Mutating a minibinder against the recombinase XerD

The target was the site-specific recombinase XerD from Thermomonosporaceae.

Target sequence: MAKILIGKYEGTIYEEGDGYTGAISLGFGPDGKRKRLKRKGRTKTEVKDKLRQAVEDLSKGVKTERNYYVEDAVNEFLAAFSRTGKSPATSEVYRSLATHQLIPFIGRTRLNELTADDVETWLNGRAEHLTSSSLGIVHSVLKRSIRRAARHDRIARNVAELVDTPNGKAGRKSRSLSLAQAKALLDEASKPEHRLGAYIILAIMSGLRTEELRTLKWSDVDLDKATIYVLRADRHKGETKTTLSRRGLGVADMAVDALRSLKTKQAAERLKAGEAYQEHDLVFCHEDGRPYAAQHVRYRFAKVLKAADLNPREWCPRELRHTFVSIMSDHEVPIEKISILVGHSSTKITETVYRHQLKPEIRDGAEHMNDIFASKPVKSA

Starting binder sequence: SIVFNLFVEIDELEDSLENEDFEEAKEFLKAFKKKKIWYKDKGSEEAFLYELYKDYAEIVEEEEEE

Computed backbone of the complex, before any changes:
Amino acid sequence: MAKILIGKYEGTIYEEGDGYTGAISLGFGPDGKRKRLKRKGRTKTEVKDKLRQAVEDLSKGVKTERNYYVEDAVNEFLAAFSRTGKSPATSEVYRSLATHQLIPFIGRTRLNELTADDVETWLNGRAEHLTSSSLGIVHSVLKRSIRRAARHDRIARNVAELVDTPNGKAGRKSRSLSLAQAKALLDEASKPEHRLGAYIILAIMSGLRTEELRTLKWSDVDLDKATIYVLRADRHKGETKTTLSRRGLGVADMAVDALRSLKTKQAAERLKAGEAYQEHDLVFCHEDGRPYAAQHVRYRFAKVLKAADLNPREWCPRELRHTFVSIMSDHEVPIEKISILVGHSSTKITETVYRHQLKPEIRDGAEHMNDIFASKPVKSA
Amino acid sequence: SIVFNLFVEIDELEDSLENEDFEEAKEFLKAFKKKKIWYKDKGSEEAFLYELYKDYAEIVEEEEEE
Repeated sequence: MAKILIGKYEGTIYEEGDGYTGAISLGFGPDGKRKRLKRKGRTKTEVKDKLRQAVEDLSKGVKTERNYYVEDAVNEFLAAFSRTGKSPATSEVYRSLATHQLIPFIGRTRLNELTADDVETWLNGRAEHLTSSSLGIVHSVLKRSIRRAARHDRIARNVAELVDTPNGKAGRKSRSLSLAQAKALLDEASKPEHRLGAYIILAIMSGLRTEELRTLKWSDVDLDKATIYVLRADRHKGETKTTLSRRGLGVADMAVDALRSLKTKQAAERLKAGEAYQEHDLVFCHEDGRPYAAQHVRYRFAKVLKAADLNPREWCPRELRHTFVSIMSDHEVPIEKISILVGHSSTKITETVYRHQLKPEIRDGAEHMNDIFASKPVKSA
Repeated sequence: SIVFNLFVEIDELEDSLENEDFEEAKEFLKAFKKKKIWYKDKGSEEAFLYELYKDYAEIVEEEEEE
């Protein structure tokens, strides 16, 4: 073990395994713990050179620029985004695309060595496998990751912003069920063996967002008035922040009947689960009261689709909302009204179109769905 | 149909804004502009959807200025 001097720092160099280790003392860190800097190499000279470079970096306050990788910027961005508490589903999409489409290809590139050509080559390679939408998202993750790194003085230039996103593969266009397919699915969903039946019926009859359905509480449902209350955006001119207001929506008769049946089934399930039942007041939940994950909704949805002779691989729960839109449009409901029913907001039309939203509830969506799916002839209003 | 496809795209843009993901909203706006969708007749369904797009684009533009 030999004493060494690297700049103003004293340390030691010693044999370890098939090479050498050098250590210098840095004193104490902010946490009060002793801090040491170690480097390994095959020769004493290599170790000393590594220690000299580390000391120089520490003295300048630029200690990680050469050892800061694209994946470090991406992982730091993803962690920061998750801490905002914004949409967990969006956070999962970003993490999945970063993990599978970004990090494996460019993650180990040093950020200060990343070129616009590297980004372009990566994007062109991904364009052969990703839709244009997914490609745009993963490019945005990289751009935002590097922009965040630049705000933290990790890099001076964001080369990802210098590259245009190429076209990817044509995406699968969003679909809606035909009226005949919707009738078949609703008939199957009405059967008592399908736990997700009421969810499917309500989704088609109301056009609620998947998140609105997953979080729906019994305290927001008035079956006697055939009304559901949801939080919807209420945007004011010139504001970027979303203001939420509680809106009443009428519920079609078929959905009311399904929700009554589900409530009765849940009462029995509560008794069966006993002390294991988790009380969340959720309309759509597991037999023990636990919230559904989005993947579990997809799982149960696939089973009902198969039972209705529909290919489960061709449909996802979001397309039930689009089925509501398509059916309403095909039955001559004005597009402005459909936008209101699904919870769109617009400052330019709020004063003229949203005057009915000052009322406690909107019932005309349910009236149209009752007419469309009624067994009796009904004159249009 | 063209109106249905436009509606779905507007719905996705609105969802991004509801989640306050303005970077995702910018990518949807860029993709929408790239389609060069514009209307010829006032009072059409396409004109209404374009008005919604413009309102949402203004929200994103104001966020960029801040």

All structures were computed, and every verdict on binding came from a predicted interface rather than a measurement.

The first mutant combined I10V, W38F, Y53L and D55S, and its predicted effect on binding was a wash. In the binder's third helix, D55 had hydrogen-bonded to the target's S346 and the backbone of K348, whereas the shorter serine only grazed S346. V10 brushed target H344, and positions 38 and 53 made no lasting contact. Gains elsewhere, including a salt bridge from binder D15 to target R209, may have offset the lost bonds. The starting design remained the reference, the best design so far and the parent of the next mutant.

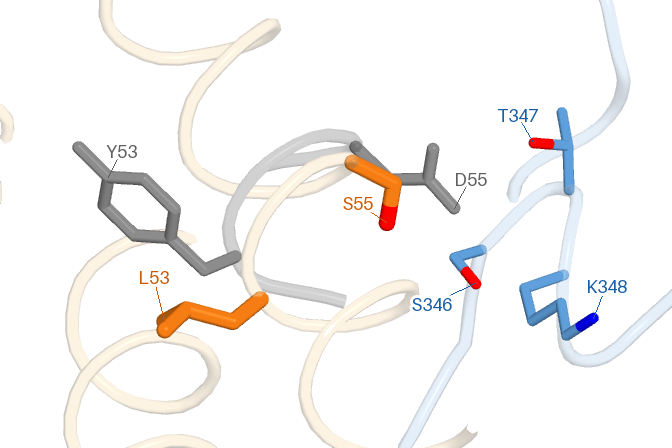
D55S and Y53L are shown with target S346, T347 and K348, with old side chains gray, new ones orange and target residues blue. Throughout, dashed lines are the polar contacts of just the one model drawn; the text follows the consensus of the predictions, so the two can differ.

E14D, in the first helix, was computed to be positive for binding. The glutamate had formed a salt bridge with the target's R209 and rested against H344. Aspartate kept both and added hydrogen bonds to the side chain and backbone of S345. Being one methylene shorter, it probably held its carboxylate at a better distance from this target loop. Although binder D55 lost its bond to S346, the mutant became the reference.

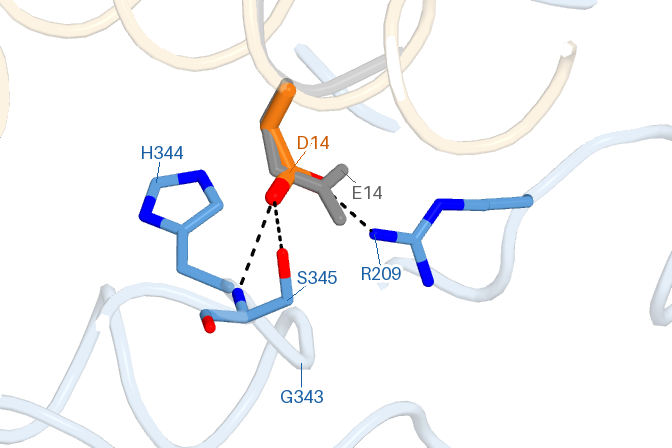
E14D is shown with target R209, H344 and S345, the old binder superimposed on the new pose.

N5E, D15E, E18Q and E24R together amounted to a predicted upgrade. In the first helix, E5 gained a salt bridge to the target's K173, and the longer E15 bridged to R209 and R318, where aspartate had only skimmed R209. Q18, whose amide can donate hydrogen bonds, bonded to the backbone of target G343 and lay against A233. R24, in the second helix, scarcely reached the target. Better pairing of acids with basic target residues was a plausible cause, though no single mutation could be credited. All four were carried forward.

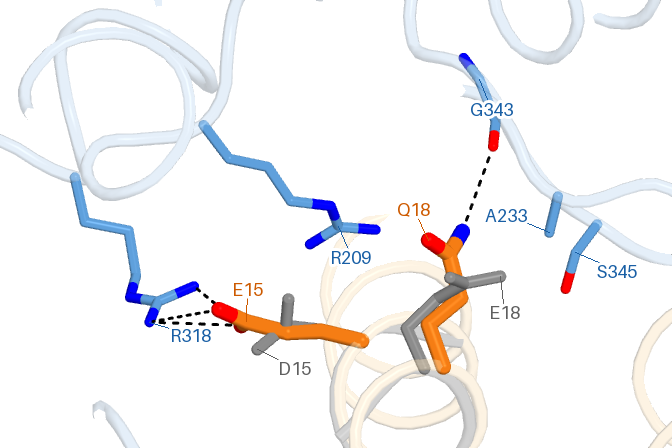
E18Q and D15E are shown with target R209, A233, R318 and G343, the old binder superimposed on the new pose.

After E12D, F28L and D55N, predicted affinity was reduced. D12 kept the salt bridge to the target's R318 but no longer lay against it, and position 28 stayed out of contact. D55 had hydrogen-bonded to target S346 and T347, while the neutral asparagine only brushed S346. That loss may have contributed, although serine had been tolerated here in the first mutant. The reference was kept.

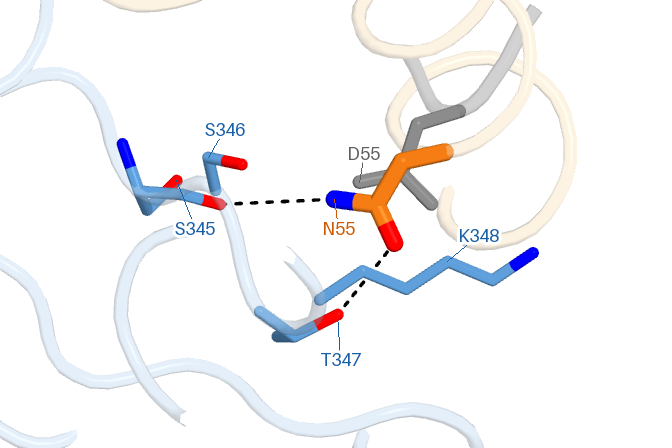
D55N is shown with target S345 through K348.

With F4S, V8R, L17F and D21F, the modelled interaction suffered greatly, and the binder could no longer be placed reliably. F4 had covered the target's S174, R175, S176 and H322, with V8 beside it on S174 and H322. Serine removed a broad nonpolar surface, and arginine brought bulk and positive charge to an already basic region, so either could have been responsible. L17 had made no lasting contact, and the loop residue D21 had hydrogen-bonded to target Y94. The mutant was discarded.

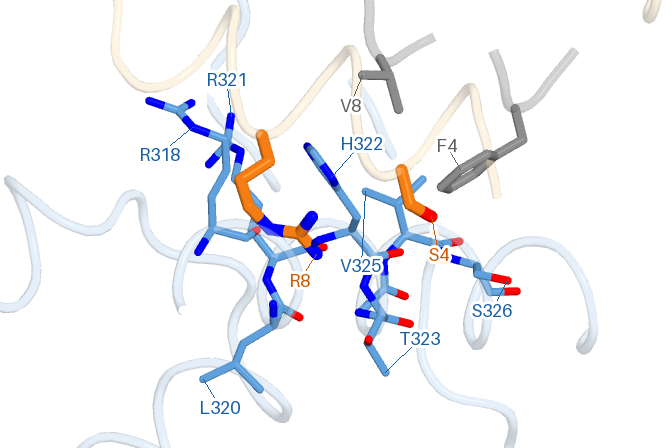
F4S and V8R are shown with target R318, R321, H322, V325 and S326, the mutant superimposed on the earlier pose.

E15D, Q18D and F48Y had as their probable effect a large impairment of binding. D15 held the target's R209 but lost R318, and D18 bonded to S345 in place of the G343 backbone. In the third helix, F48 had lain across target I335, E336, S339, K348 and I349; tyrosine added a hydrogen bond to S339 but lost I349. Shorter reach and a hydroxyl on a partly nonpolar surface were both possible costs. None of the mutations was retained.

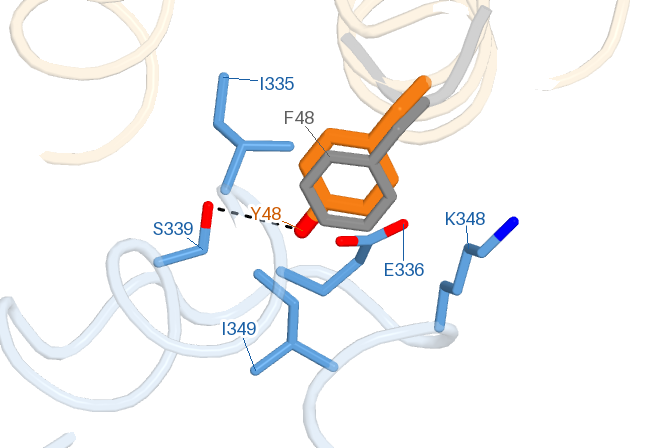
F48Y is shown with target I335, E336, S339, K348 and I349.

Against the reference, E12F, D14E, E27Q and D55N were computed to be negative for binding. Restoring glutamate at position 14 removed the hydrogen bonds to the target's S345, undoing the earlier gain. F12 lay against target R318 and H322 but could form no salt bridge, and N55 touched S346 without bonding to it. Binder D11 and E15 also lost their bridges to R209. New contacts from Q27 to target S133 and G136 apparently did not compensate, and the reference stood.

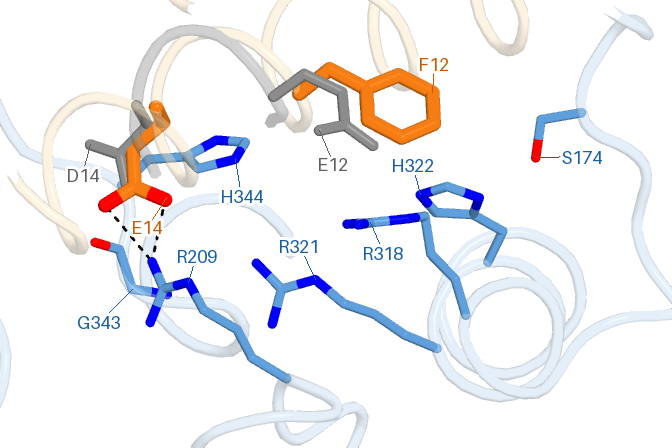
D14E and E12F are shown with target R209, R318, H322 and H344.

F7Q, V8A, E23L and E51R made for a severe predicted downgrade, leaving no dependable model of the complex. In the first helix, F7 had occupied a largely hydrophobic patch formed by the target's V325, I335, I338, S339, V342 and H344. A polar glutamine was probably a poor substitute, and alanine offered less surface than V8 to S174 and H322. E23 and E51 had been marginal to the interface. This mutant was set aside.

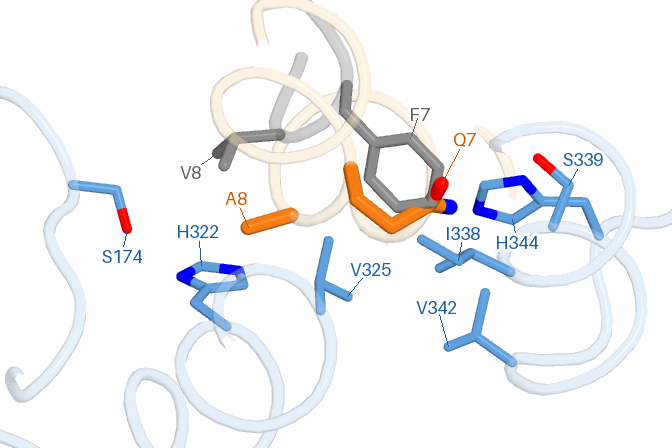
F7Q and V8A are shown with target H322, V325, I338, V342 and H344, the mutant superimposed on the earlier pose.

Following E12D, L17I and I59M, expected affinity improved. In the third helix, the longer, flexible methionine kept the contact I59 had made with the target's R235 and also reached S346. Nearby, binder E62 gained a salt bridge to R235 and L52 met K348. D12 still bridged to R318, and position 17 remained out of contact. Fuller packing along the third helix may have been the cause, but the mutations were not tested singly. This mutant became the reference.

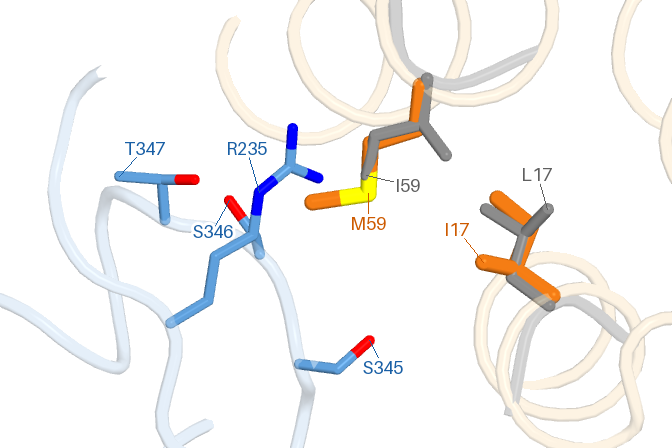
I59M and L17I are shown with target R235, S345, S346 and T347, the old binder superimposed on the new pose.

On introducing V8E, D41L, G43W and F48N, the predicted interaction suffered badly, with no credible placement of the binder. V8 had rested on the target's H322 and F48 on the surface around I335 and I349, so both exchanged nonpolar contact for a charged or polar group. Binder loop residues D41 and G43 had made no lasting contact, though replacing a glycine with tryptophan could have strained the fold. The reference was unchanged.

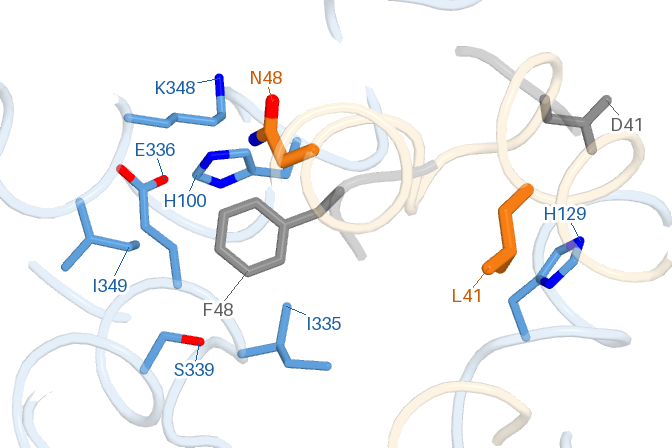
F48N and D41L are shown with target I335, E336, S339, K348 and I349, the mutant superimposed on the earlier pose.

For I10V, N19K and D55N, the modelled result was a large impairment. N55 hydrogen-bonded to the target's S346 and T347 much as aspartate had, K19 gained a salt bridge to E211, and position 10 still only grazed H344. Binder L49 and L52 did lose touch with I335 and K348, respectively, but the contacts did not explain so large a drop. The mutant was dropped.

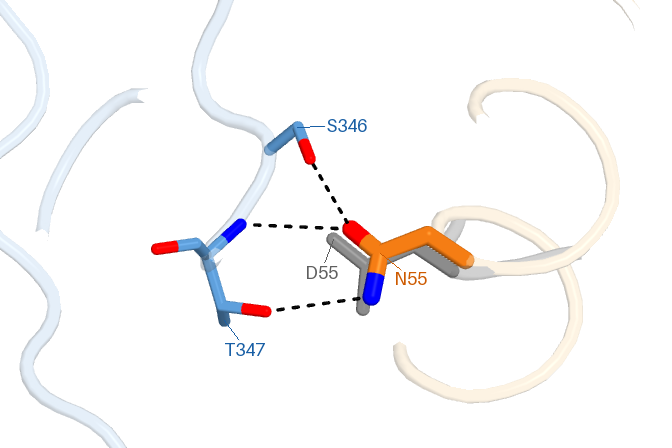
D55N is shown with target S346 and T347, the old binder superimposed on the new pose.

Y53F, D55N and Y56F, all in the third helix, were computed to be strongly negative for binding. Y56 had hydrogen-bonded to the backbone of the target's S345 and S346; phenylalanine, lacking the hydroxyl, merely lay against S345. N55 touched T347 but lost the aspartate's hydrogen bonds, and position 53 stayed out of contact. A weaker polar hold on this stretch of the target was a reasonable inference, and the reference was retained.

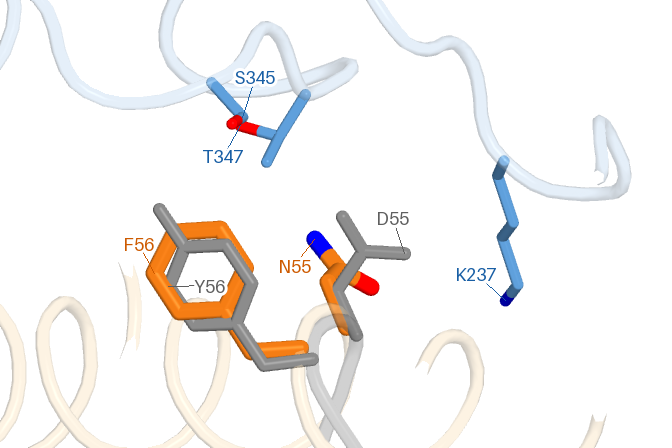
D55N and Y56F are shown with target K237, S345 and T347, the old binder superimposed on the new pose.

F7A, I10E, E45D and L52K represented a steep predicted downgrade, and no reliable complex emerged. Alanine could not fill the hydrophobic patch that F7 had occupied. Lysine put a positive charge where L52 had met the target's K348 and I349. E45 had touched target I335, and I10 had skimmed H344. Loss of the aromatic ring was a likely contributor, as with F7Q, though neither was tested alone. These mutations were not kept.

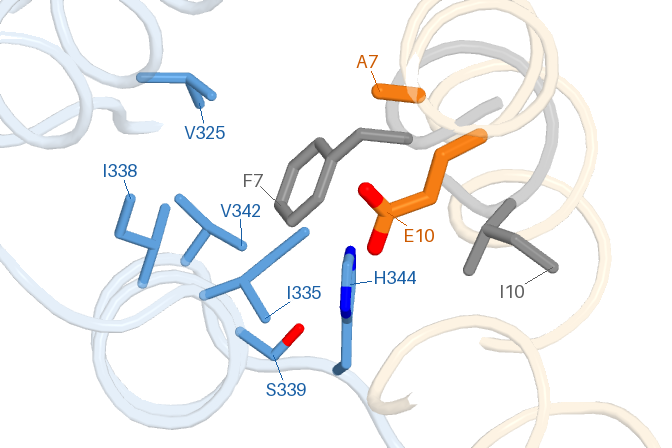
F7A and I10E are shown with target V325, I335, I338, V342 and H344, the mutant superimposed on the earlier pose.

With Q18N alone, predicted affinity was reduced. Glutamine had hydrogen-bonded to the backbone of the target's G343, whereas asparagine bonded to S345 instead, as aspartate had earlier. Since the amide was preserved, the shorter reach probably accounted for the loss. Binder L49 also left target I335, and Q18 was retained.

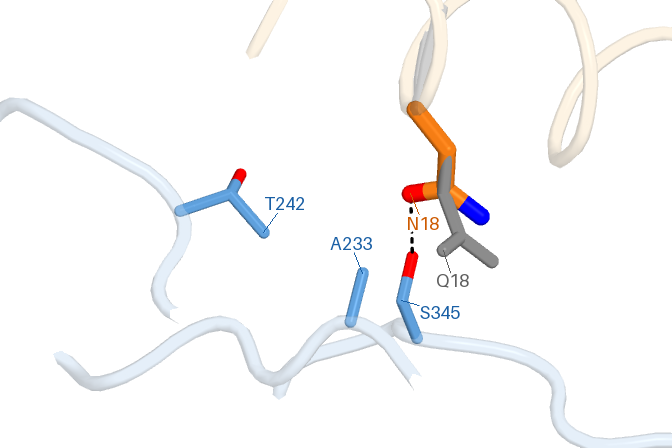
Q18N is shown with target A233, T242 and S345, the old binder superimposed on the new pose.

The best design overall carried N5E, E12D, E14D, D15E, L17I, E18Q, E24R and I59M. Its interface was modelled with confidence, and it was predicted to bind far better than the starting design.

Final binder sequence: SIVFELFVEIDDLDESIQNEDFERAKEFLKAFKKKKIWYKDKGSEEAFLYELYKDYAEMVEEEEEE

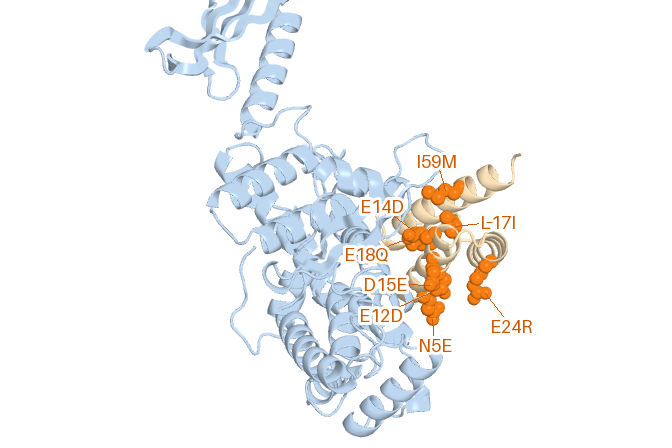
The final complex is shown with the target pale blue, the binder pale orange and side chains that differ from the start as orange spheres.

The predictions favored a nonpolar center on the binder: F7 in the patch around target V325, I338 and V342, F4 and V8 against H322, and F48 and L52 toward I349. Every mutant that altered these positions fared far worse, though always with other mutations present. Beside this center, they favored acids at binder positions 11, 12, 14 and 15, facing target R209, R318 and R321.

Along target G343 to T347, the predictions favored hydrogen-bonding side chains of the proper length. The clearest evidence was for a short aspartate at binder position 14 and a longer glutamine at 18, each tested by a single mutation. Combined mutations also supported keeping D55 and Y56, with M59 against target R235. The changes to avoid were small or polar replacements in the nonpolar center, a shorter side chain at 18, and probably asparagine at 55, which appeared only in mutants predicted to bind less well.